# An antibody Fv against the B5 domain of phenylalanine–tRNA ligase

A phenylalanine on a target helix, ringed by side chains from both antibody chains, was the landmark of this site. Beside it lay a charged patch of arginines and acidic residues. The target was the B5 domain of the phenylalanine–tRNA ligase beta subunit from Rhodospirillum rubrum. All structures and binding effects here were computed, so experiments might show something different.

Target sequence: VWRRTIALRPARVARLGGVAVERAEMVAKLRALGCTVEDDGAEALRVDPPSWRVDIGAEHDLIEEVVRLHGFDLVPA

Starting design: VH: QVQLVQSGAEVKKPGASVKVSCKAFGYTFTSSFIHWVRQAPGQGLEWVGWINPKNGGAKYAQKFQGRVTMTRDTSISTAYMELSRLRSDDTAVYYCARGILIGGYMYLDVWGQGTMVTVSS VL: DIQMTQSPSSVSASVGDRVTIACRASQDIRSLLNWYQQRPGKAPQLLIYAASSLQSGVPSRFSGSGSGTDFTLTINSLQPEDFATYYCQQDKQPSSTFGGGTKLEIK

Modelled complex:
């Protein structure tokens, strides 16, 4: 059985994604995708994607998902 | 039995505005997005935008920026699309559709019956 | 914006045939692609989401495949009610786009 735990550094979401997303929001969005997320306060979150998301294999894929889901939460100014 | 029911056909002159309504039945209105998609006669589907009824946030196709406004009234489970400065090429059937966001996938699982908007002089 | 190109624009086929419809994205959309069916005079209906997941109530003769930029809708054993236009749609970006459509004509 093959399993993958991916380290996601929250600071890279802002740098590569161009948007500020709070750490707690990242955890909530990833859990809503079906990921298991461990947040022990370290620099990186430990993220296990669900088995049917074979397209999620690296930190970059998680960053894209966080940014994409954040884009659906737009609020009028 | 989830259903979206749209307002009736509209005939407008160039330069006018039109406001189409979409009333939701059979589900919690604020739990899903409402997308608007139009189809000119004999043509394909064209995405206009979406609104999130929970918070009123909306995203529009760039082509419609500045001419379209999407709103909602959660007390009557109704979404609205208003298109201003109408031109003859805005003649189309306008559909609303429920957008489900689950597991990171957005898809349009229930569609309204469509509203014909005709723009002619 | 991500452009979606469908091919062919139309196809004629007989009942019982296997039909394949292609959709190409201008950039990588992973598996964030949906397929819709529109019968003449009707609103569109969802067939497939997430590239390959069949919507409830859709017959098993429909299947979707692909990832990245190249996607395929396949109809096995074509039926008369499958006469319709088929559209792909990307949901990679919050600003969505549809393909131009493929009209399936029976016979």
């Amino acid at each position: 059985v093959w399993r993958r735990t991916i380290a996601l550094r929250p600071a890279r979401v802002a740098r590569l994604g161009g948007v500020a997303v709070e750490r707690a929001e990242m955890v909530a969005k990833l859990r809503a995708l079906g990921c298991t997320v461990e947040d022990d306060g370290a620099e990186a979150l430990r993220v296990d994607p669900p088995s049917w998301r074979v397209d999620i294999g690296a930190e970059h894929d998680l960053i894209e998902e966080v940014v994409r889901l954040h884009g659906f939460d737009l609020v009028p100014a | 039995q989830v259903q979206l029911v749209q307002s009736g056909a509209e005939v407008k002159k160039p330069g006018a505005s039109v406001k189409v309504s979409c009333k939701a039945f059979g589900y919690t209105f604020t739990s899903s997005f409402i997308h608007w998609v139009r189809q000119a006669p004999g043509q394909g589907l064209e995405w206009v935008g979406w609104i999130n009824p929970k918070n009123g946030g909306a995203k529009y196709a760039q082509k419609f920026q500045g001419r379209v406004t999407m709103t909602r009234d959660t007390s009557i489970s109704t979404a609205y699309m208003e298109l201003s400065r109408l031109r003859s090429d805005d003649t189309a059937v306008y559909y609303c559709a429920r957008g489900i966001l689950i597991g990171g996938y957005m898809y349009l699982d229930v569609w309204g019956q469509g509203t014909m908007v005709t723009v002619s002089s | 914006d991500i452009q979606m190109t469908q091919s062919p624009s139309s196809v004629s086929a007989s009942v019982g045939d296997r039909v394949t419809i292609a959709c190409r994205a201008s950039q990588d959309i992973r598996s964030l692609l949906n397929w819709y069916q529109q019968r003449p005079g009707k609103a569109p209906q969802l067939l497939i989401y997430a590239a390959s997941s069949l919507q409830s109530g859709v017959p098993s003769r429909f299947s979707g495949s692909g990832s990245g930029t190249d996607f395929t809708l396949t109809i096995n054993s074509l039926q008369p009610e499958d006469f319709a236009t088929y559209y792909c749609q990307q949901d990679k970006q919050p600003s969505s786009t549809f393909g131009g459509g493929t009209k399936l004509e029976i016979k």

Numbering is sequential along each chain. Antibody residues are marked heavy or light, and the rest belong to the target.

Initially, heavy F33, heavy W50, heavy L101, heavy M106 and light P94 surrounded that phenylalanine, F72, while CDR-H3 formed hydrogen bonds with R53 and R68. Each mutant was made from the working design, meaning the best so far, and compared with it.

## CDR-H3 and the light-chain face

Heavy G104W was predicted to weaken binding. The backbone of this CDR-H3 glycine had hydrogen-bonded to R68, and with tryptophan the complex could not be modelled reliably. Possibly the loop lay too close to the target to admit a large ring.

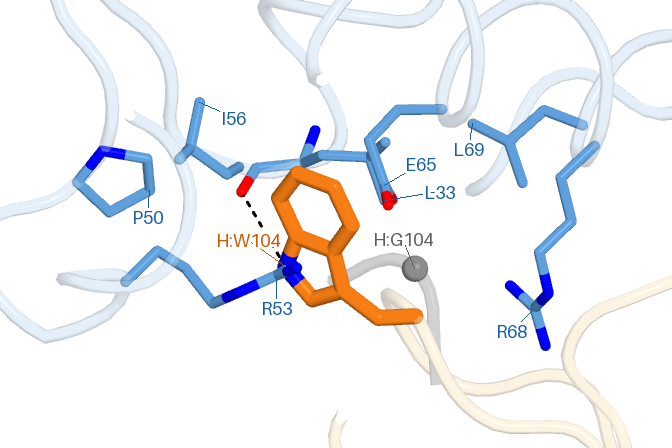
Heavy G104W near target R53, R68 and L69, with the old residue in gray, the new in orange and the target's residues in blue. Each close-up shows one of several predicted models, with close polar atoms joined by dashes; some don't hold up in repeat predictions, and the text doesn't count them.

Light P94R, in CDR-L3, scored below the working design. Proline had rested against G71 and F72, whereas arginine gave no dependable binding geometry. A flexible, charged side chain was probably a poor substitute for a compact ring that both covered nonpolar surface and restrained the loop.

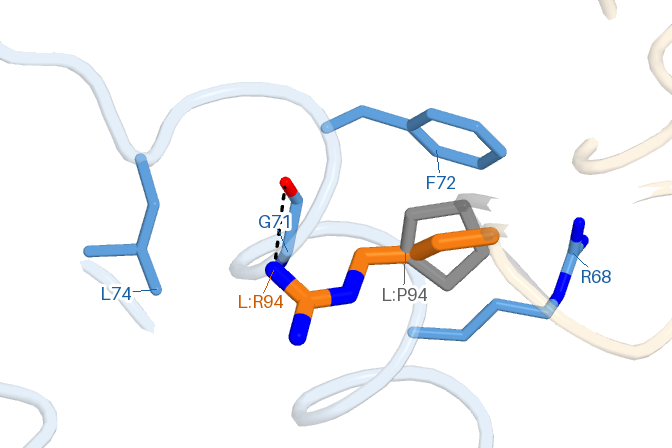
Light P94R with target R68, G71, F72 and L74.

Light R30K, in CDR-L1, was predicted to be harmless, though no better. Arginine had formed salt bridges with D55, E64 and E65 while sitting near the positive R53 and R68. Lysine stayed against D55, paired with D61 and E64, and avoided those like charges. Lost attraction and relieved repulsion may have balanced, and arginine was retained.

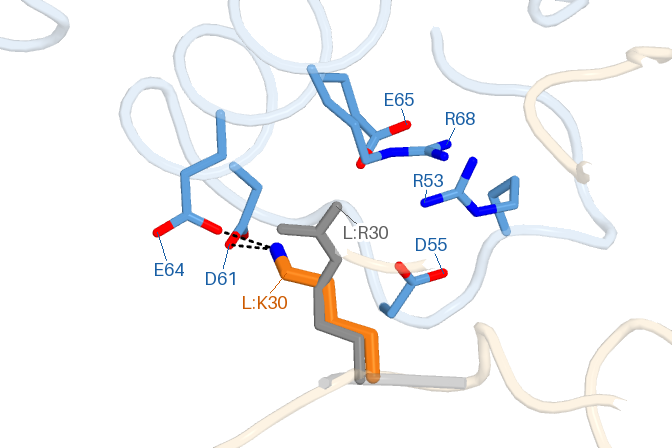
Light R30K among target R53, D55, D61, E64, E65 and R68.

## The CDR-H2 edge

Heavy G56L ranked about level with the working design. Glycine had only grazed P76, and leucine found no lasting contact, so its hydrophobic surface apparently went unused.

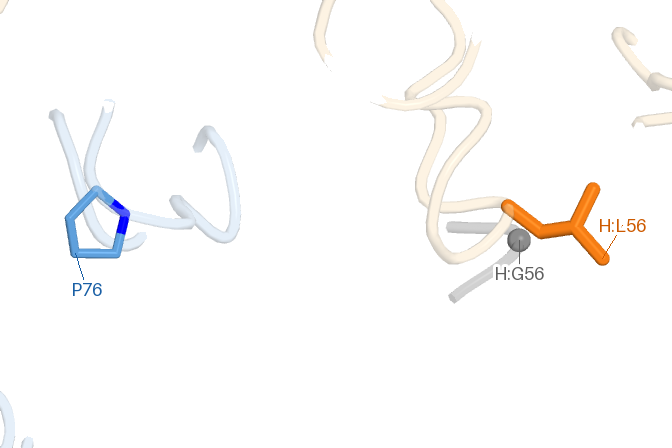
Heavy G56L beside target P76.

Heavy G56Y also left predicted binding much as it was. Tyrosine did lie against P76, as aromatic rings often do with proline, but this peripheral contact seemed to add little. Neither substitution was kept.

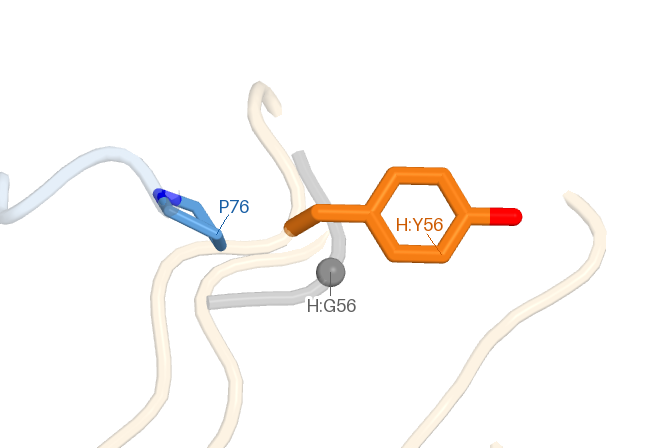
Heavy G56Y beside target P76.

## CDR-H3 at the target's arginines

Heavy Y105D was predicted to be harmful. Tyrosine had both leaned on R53 and hydrogen-bonded to it, while the aspartate mutant had no trustworthy placement. Although aspartate can pair with arginine, it likely lacked the ring's reach and surface, and nearby target acids may have repelled it.

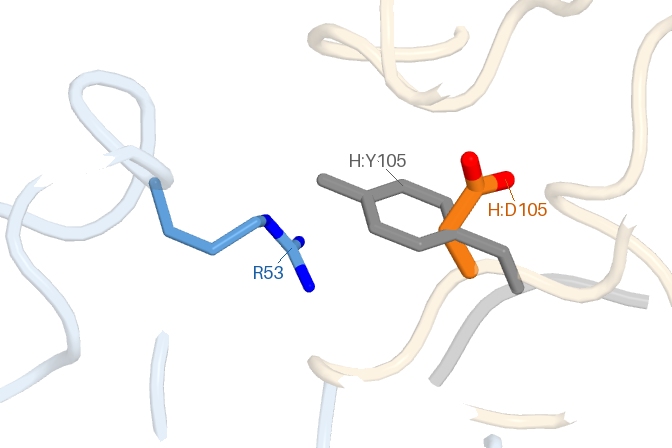
Heavy Y105D next to target R53.

Heavy G104I ranked lower than the working design. In place of glycine's backbone bond to R68, there was again no reliable arrangement to inspect. With two differently shaped side chains disfavored, I inferred that the position needed glycine's small size or its backbone freedom.

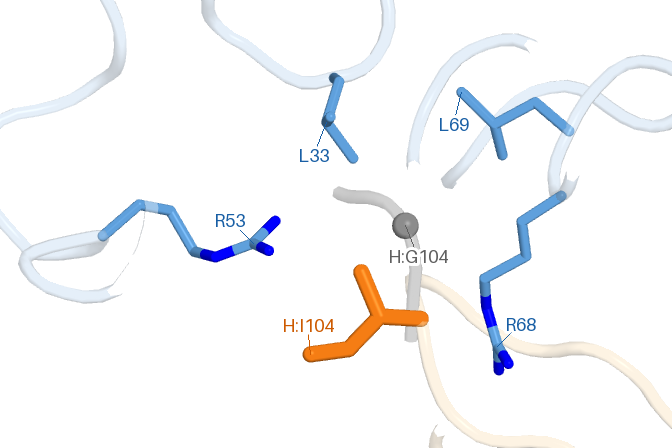
Heavy G104I with target L33, R53, R68 and L69.

## Heavy-chain contacts around the rim

Heavy N55Y, in CDR-H2, made no appreciable difference to predicted binding. Tyrosine sat against V75 just as asparagine had, so the larger side chain gained no new partner.

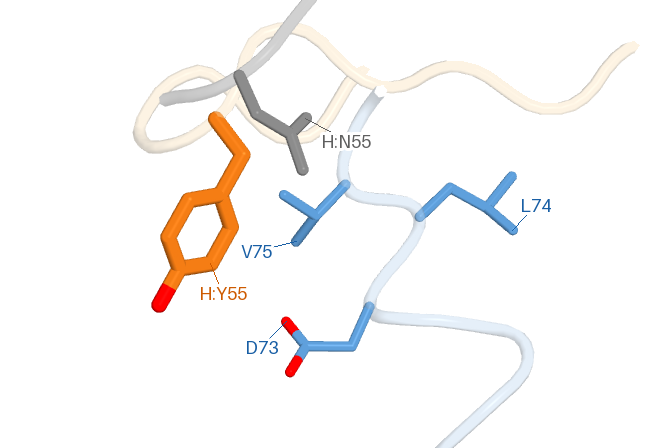
Heavy N55Y alongside target D73, L74 and V75.

Heavy N55I scored about the same as the working design. Its contact shifted from V75 to D73, suggesting that this edge accepted varied chemistry without rewarding it.

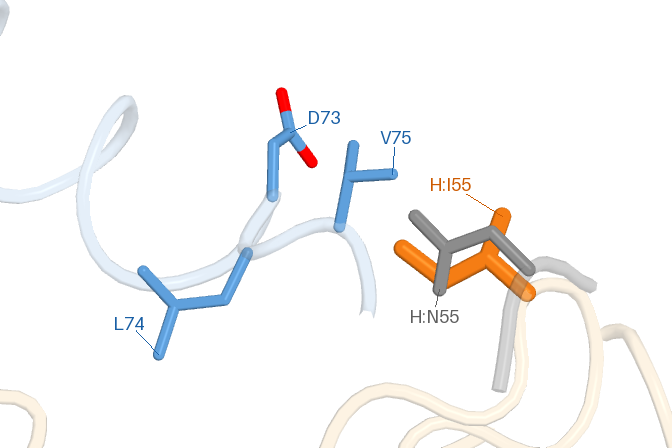
Heavy N55I alongside target D73, L74 and V75.

Heavy G103A, in CDR-H3, was predicted to be neutral. Glycine's backbone hydrogen bond to R53 gave way to glancing contacts with A32, L33 and R53, so that bond appeared dispensable. The starting sequence remained the working design.

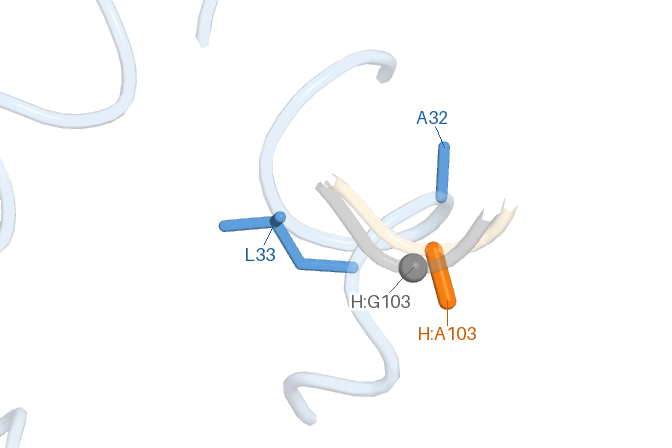
Heavy G103A near target A32 and L33.

## CDR-L3 at the charged helix

Light K92Y was predicted to strengthen binding and was carried forward. Lysine had only skimmed E64 and R68, whereas tyrosine hydrogen-bonded to E64 and lay against R68. It plausibly suited this mixed patch because its hydroxyl could engage the acid while its uncharged ring covered the arginine.

Nearby, light R30 gained a salt bridge with D61 and a hydrogen bond to the D55 backbone. It lost its bridge with E65 and drew away from R53 and R68. That rearrangement may have contributed too.

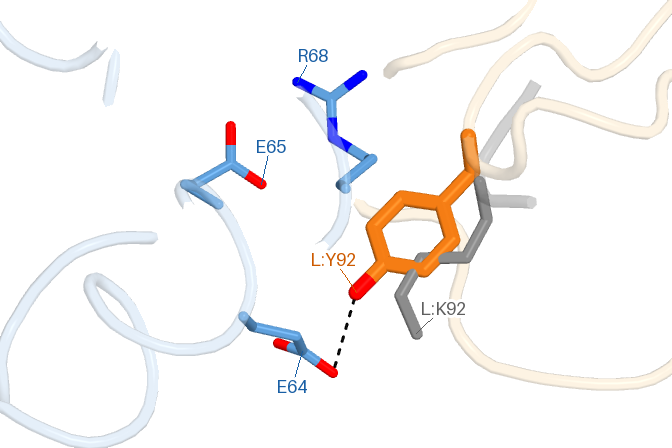
Light K92Y with target E64, E65 and R68.

## CDR-H2 opposite P76

Heavy G56W ranked alongside the new working design and was not retained. Even tryptophan merely brushed P76, as glycine had, which reinforced the impression that bulk bought little here.

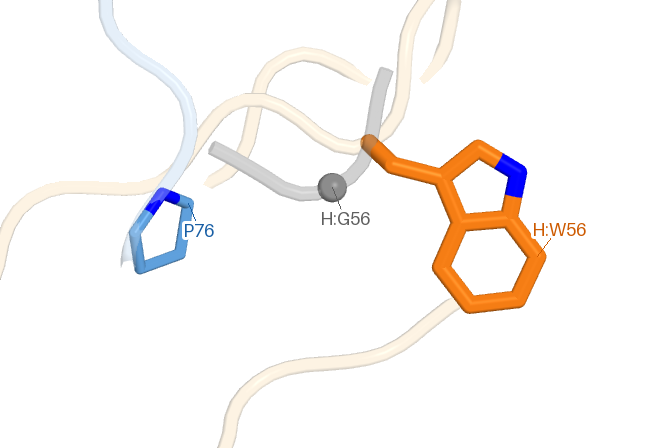
Heavy G56W beside target P76.

## The light chain around R68

Light L32Y, in CDR-L1, was predicted to improve binding greatly, and it joined light K92Y in the working design. Leucine had by then been making only marginal contact with R53 and R68. Tyrosine hydrogen-bonded to R53 and E65 and packed against E65 and R68. A longer side chain with a polar tip probably satisfied charged groups that leucine could not.

Meanwhile, light D91 regained a backbone hydrogen bond to R68. Light R30 shifted its packing from D55 to D61 and again approached the like charge of R53.

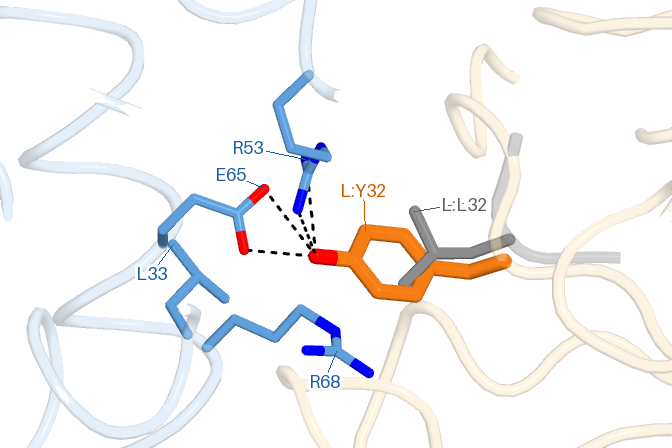
Light L32Y among target L33, R53, E65 and R68.

With light D91S, in CDR-L3, predicted binding held roughly steady. Aspartate had offered R68 a salt bridge and a backbone hydrogen bond, while serine scarcely reached R68 or F72. Light Y32 gained packing against R53, and light R30 moved its packing back from D61 to D55. The contacts did not clearly explain why the lost bonds cost so little. Aspartate stayed.

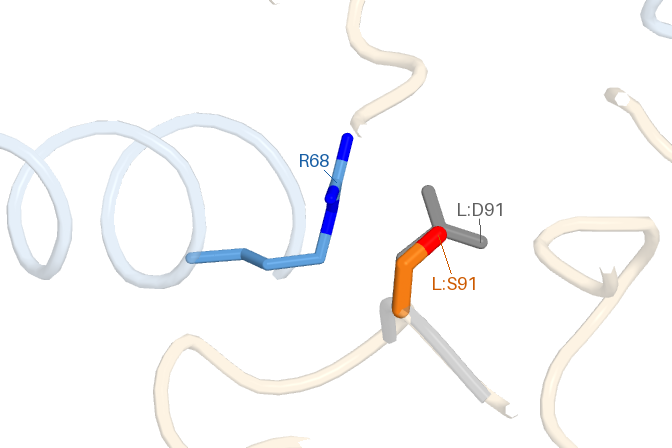
Light D91S next to target R68.

## CDR-H3 near A32 and L33

Heavy G103F scored above the working design and was adopted. Glycine at this stage had only faint contact with A32 and L33, whereas phenylalanine extended onto G34 and W52. The ring likely buried surface beyond the reach of the neutral alanine, although alanine had been tested before the light-chain changes.

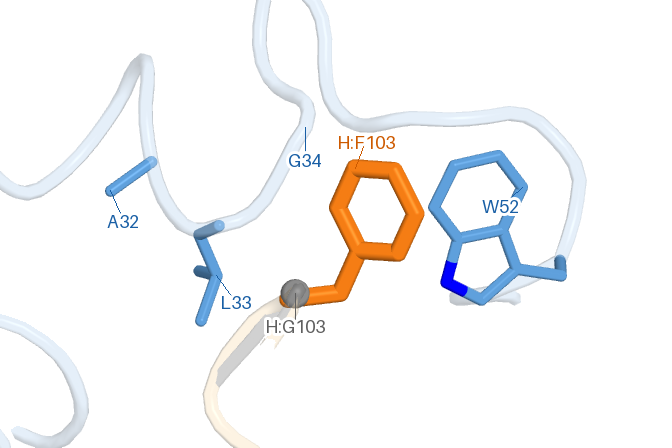
Heavy G103F with target A32, L33, G34 and W52.

## The assembled interface

The best design combined light K92Y, light L32Y and heavy G103F. It ranked far higher than the start, and its interface was predicted with confidence.

Final design: VH: QVQLVQSGAEVKKPGASVKVSCKAFGYTFTSSFIHWVRQAPGQGLEWVGWINPKNGGAKYAQKFQGRVTMTRDTSISTAYMELSRLRSDDTAVYYCARGILIFGYMYLDVWGQGTMVTVSS VL: DIQMTQSPSSVSASVGDRVTIACRASQDIRSYLNWYQQRPGKAPQLLIYAASSLQSGVPSRFSGSGSGTDFTLTINSLQPEDFATYYCQQDYQPSSTFGGGTKLEIK

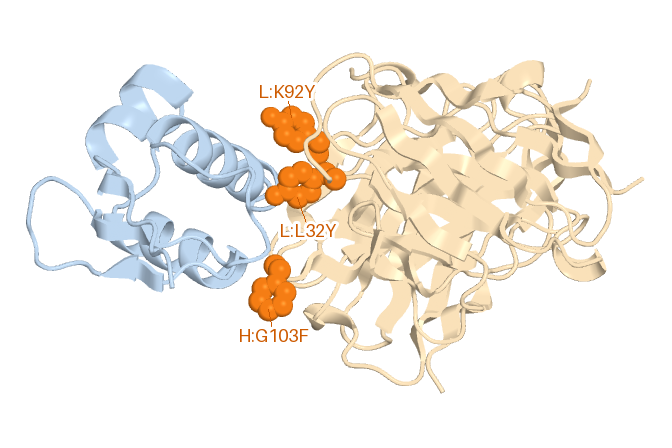
The final complex, with the target pale blue, the binder pale orange and the side chains that differ from the start as orange spheres.

## What the target wanted

The predictions favored a nonpolar enclosure for F72, supplied by heavy F33, heavy W50, heavy L101, heavy M106 and light P94, though only the proline was probed by an edit. At the charged patch they favored tyrosines at light 32 and light 92, with rings against R68 and hydrogen bonds to E64, E65 and R53. A positive residue at light 30, either arginine or lysine, met the target's acids. In CDR-H3, neighboring positions had opposite needs: an aromatic ring at heavy 103 to reach G34 and W52, and glycine at heavy 104 with its backbone bonded to R68.

The predictions argued against bulk at heavy 104, arginine at light 94 and aspartate at heavy 105, even though heavy Y105 was no longer among the final design's main contacts. Larger or more hydrophobic side chains at heavy 55 and heavy 56 were tolerated but brought no predicted gain.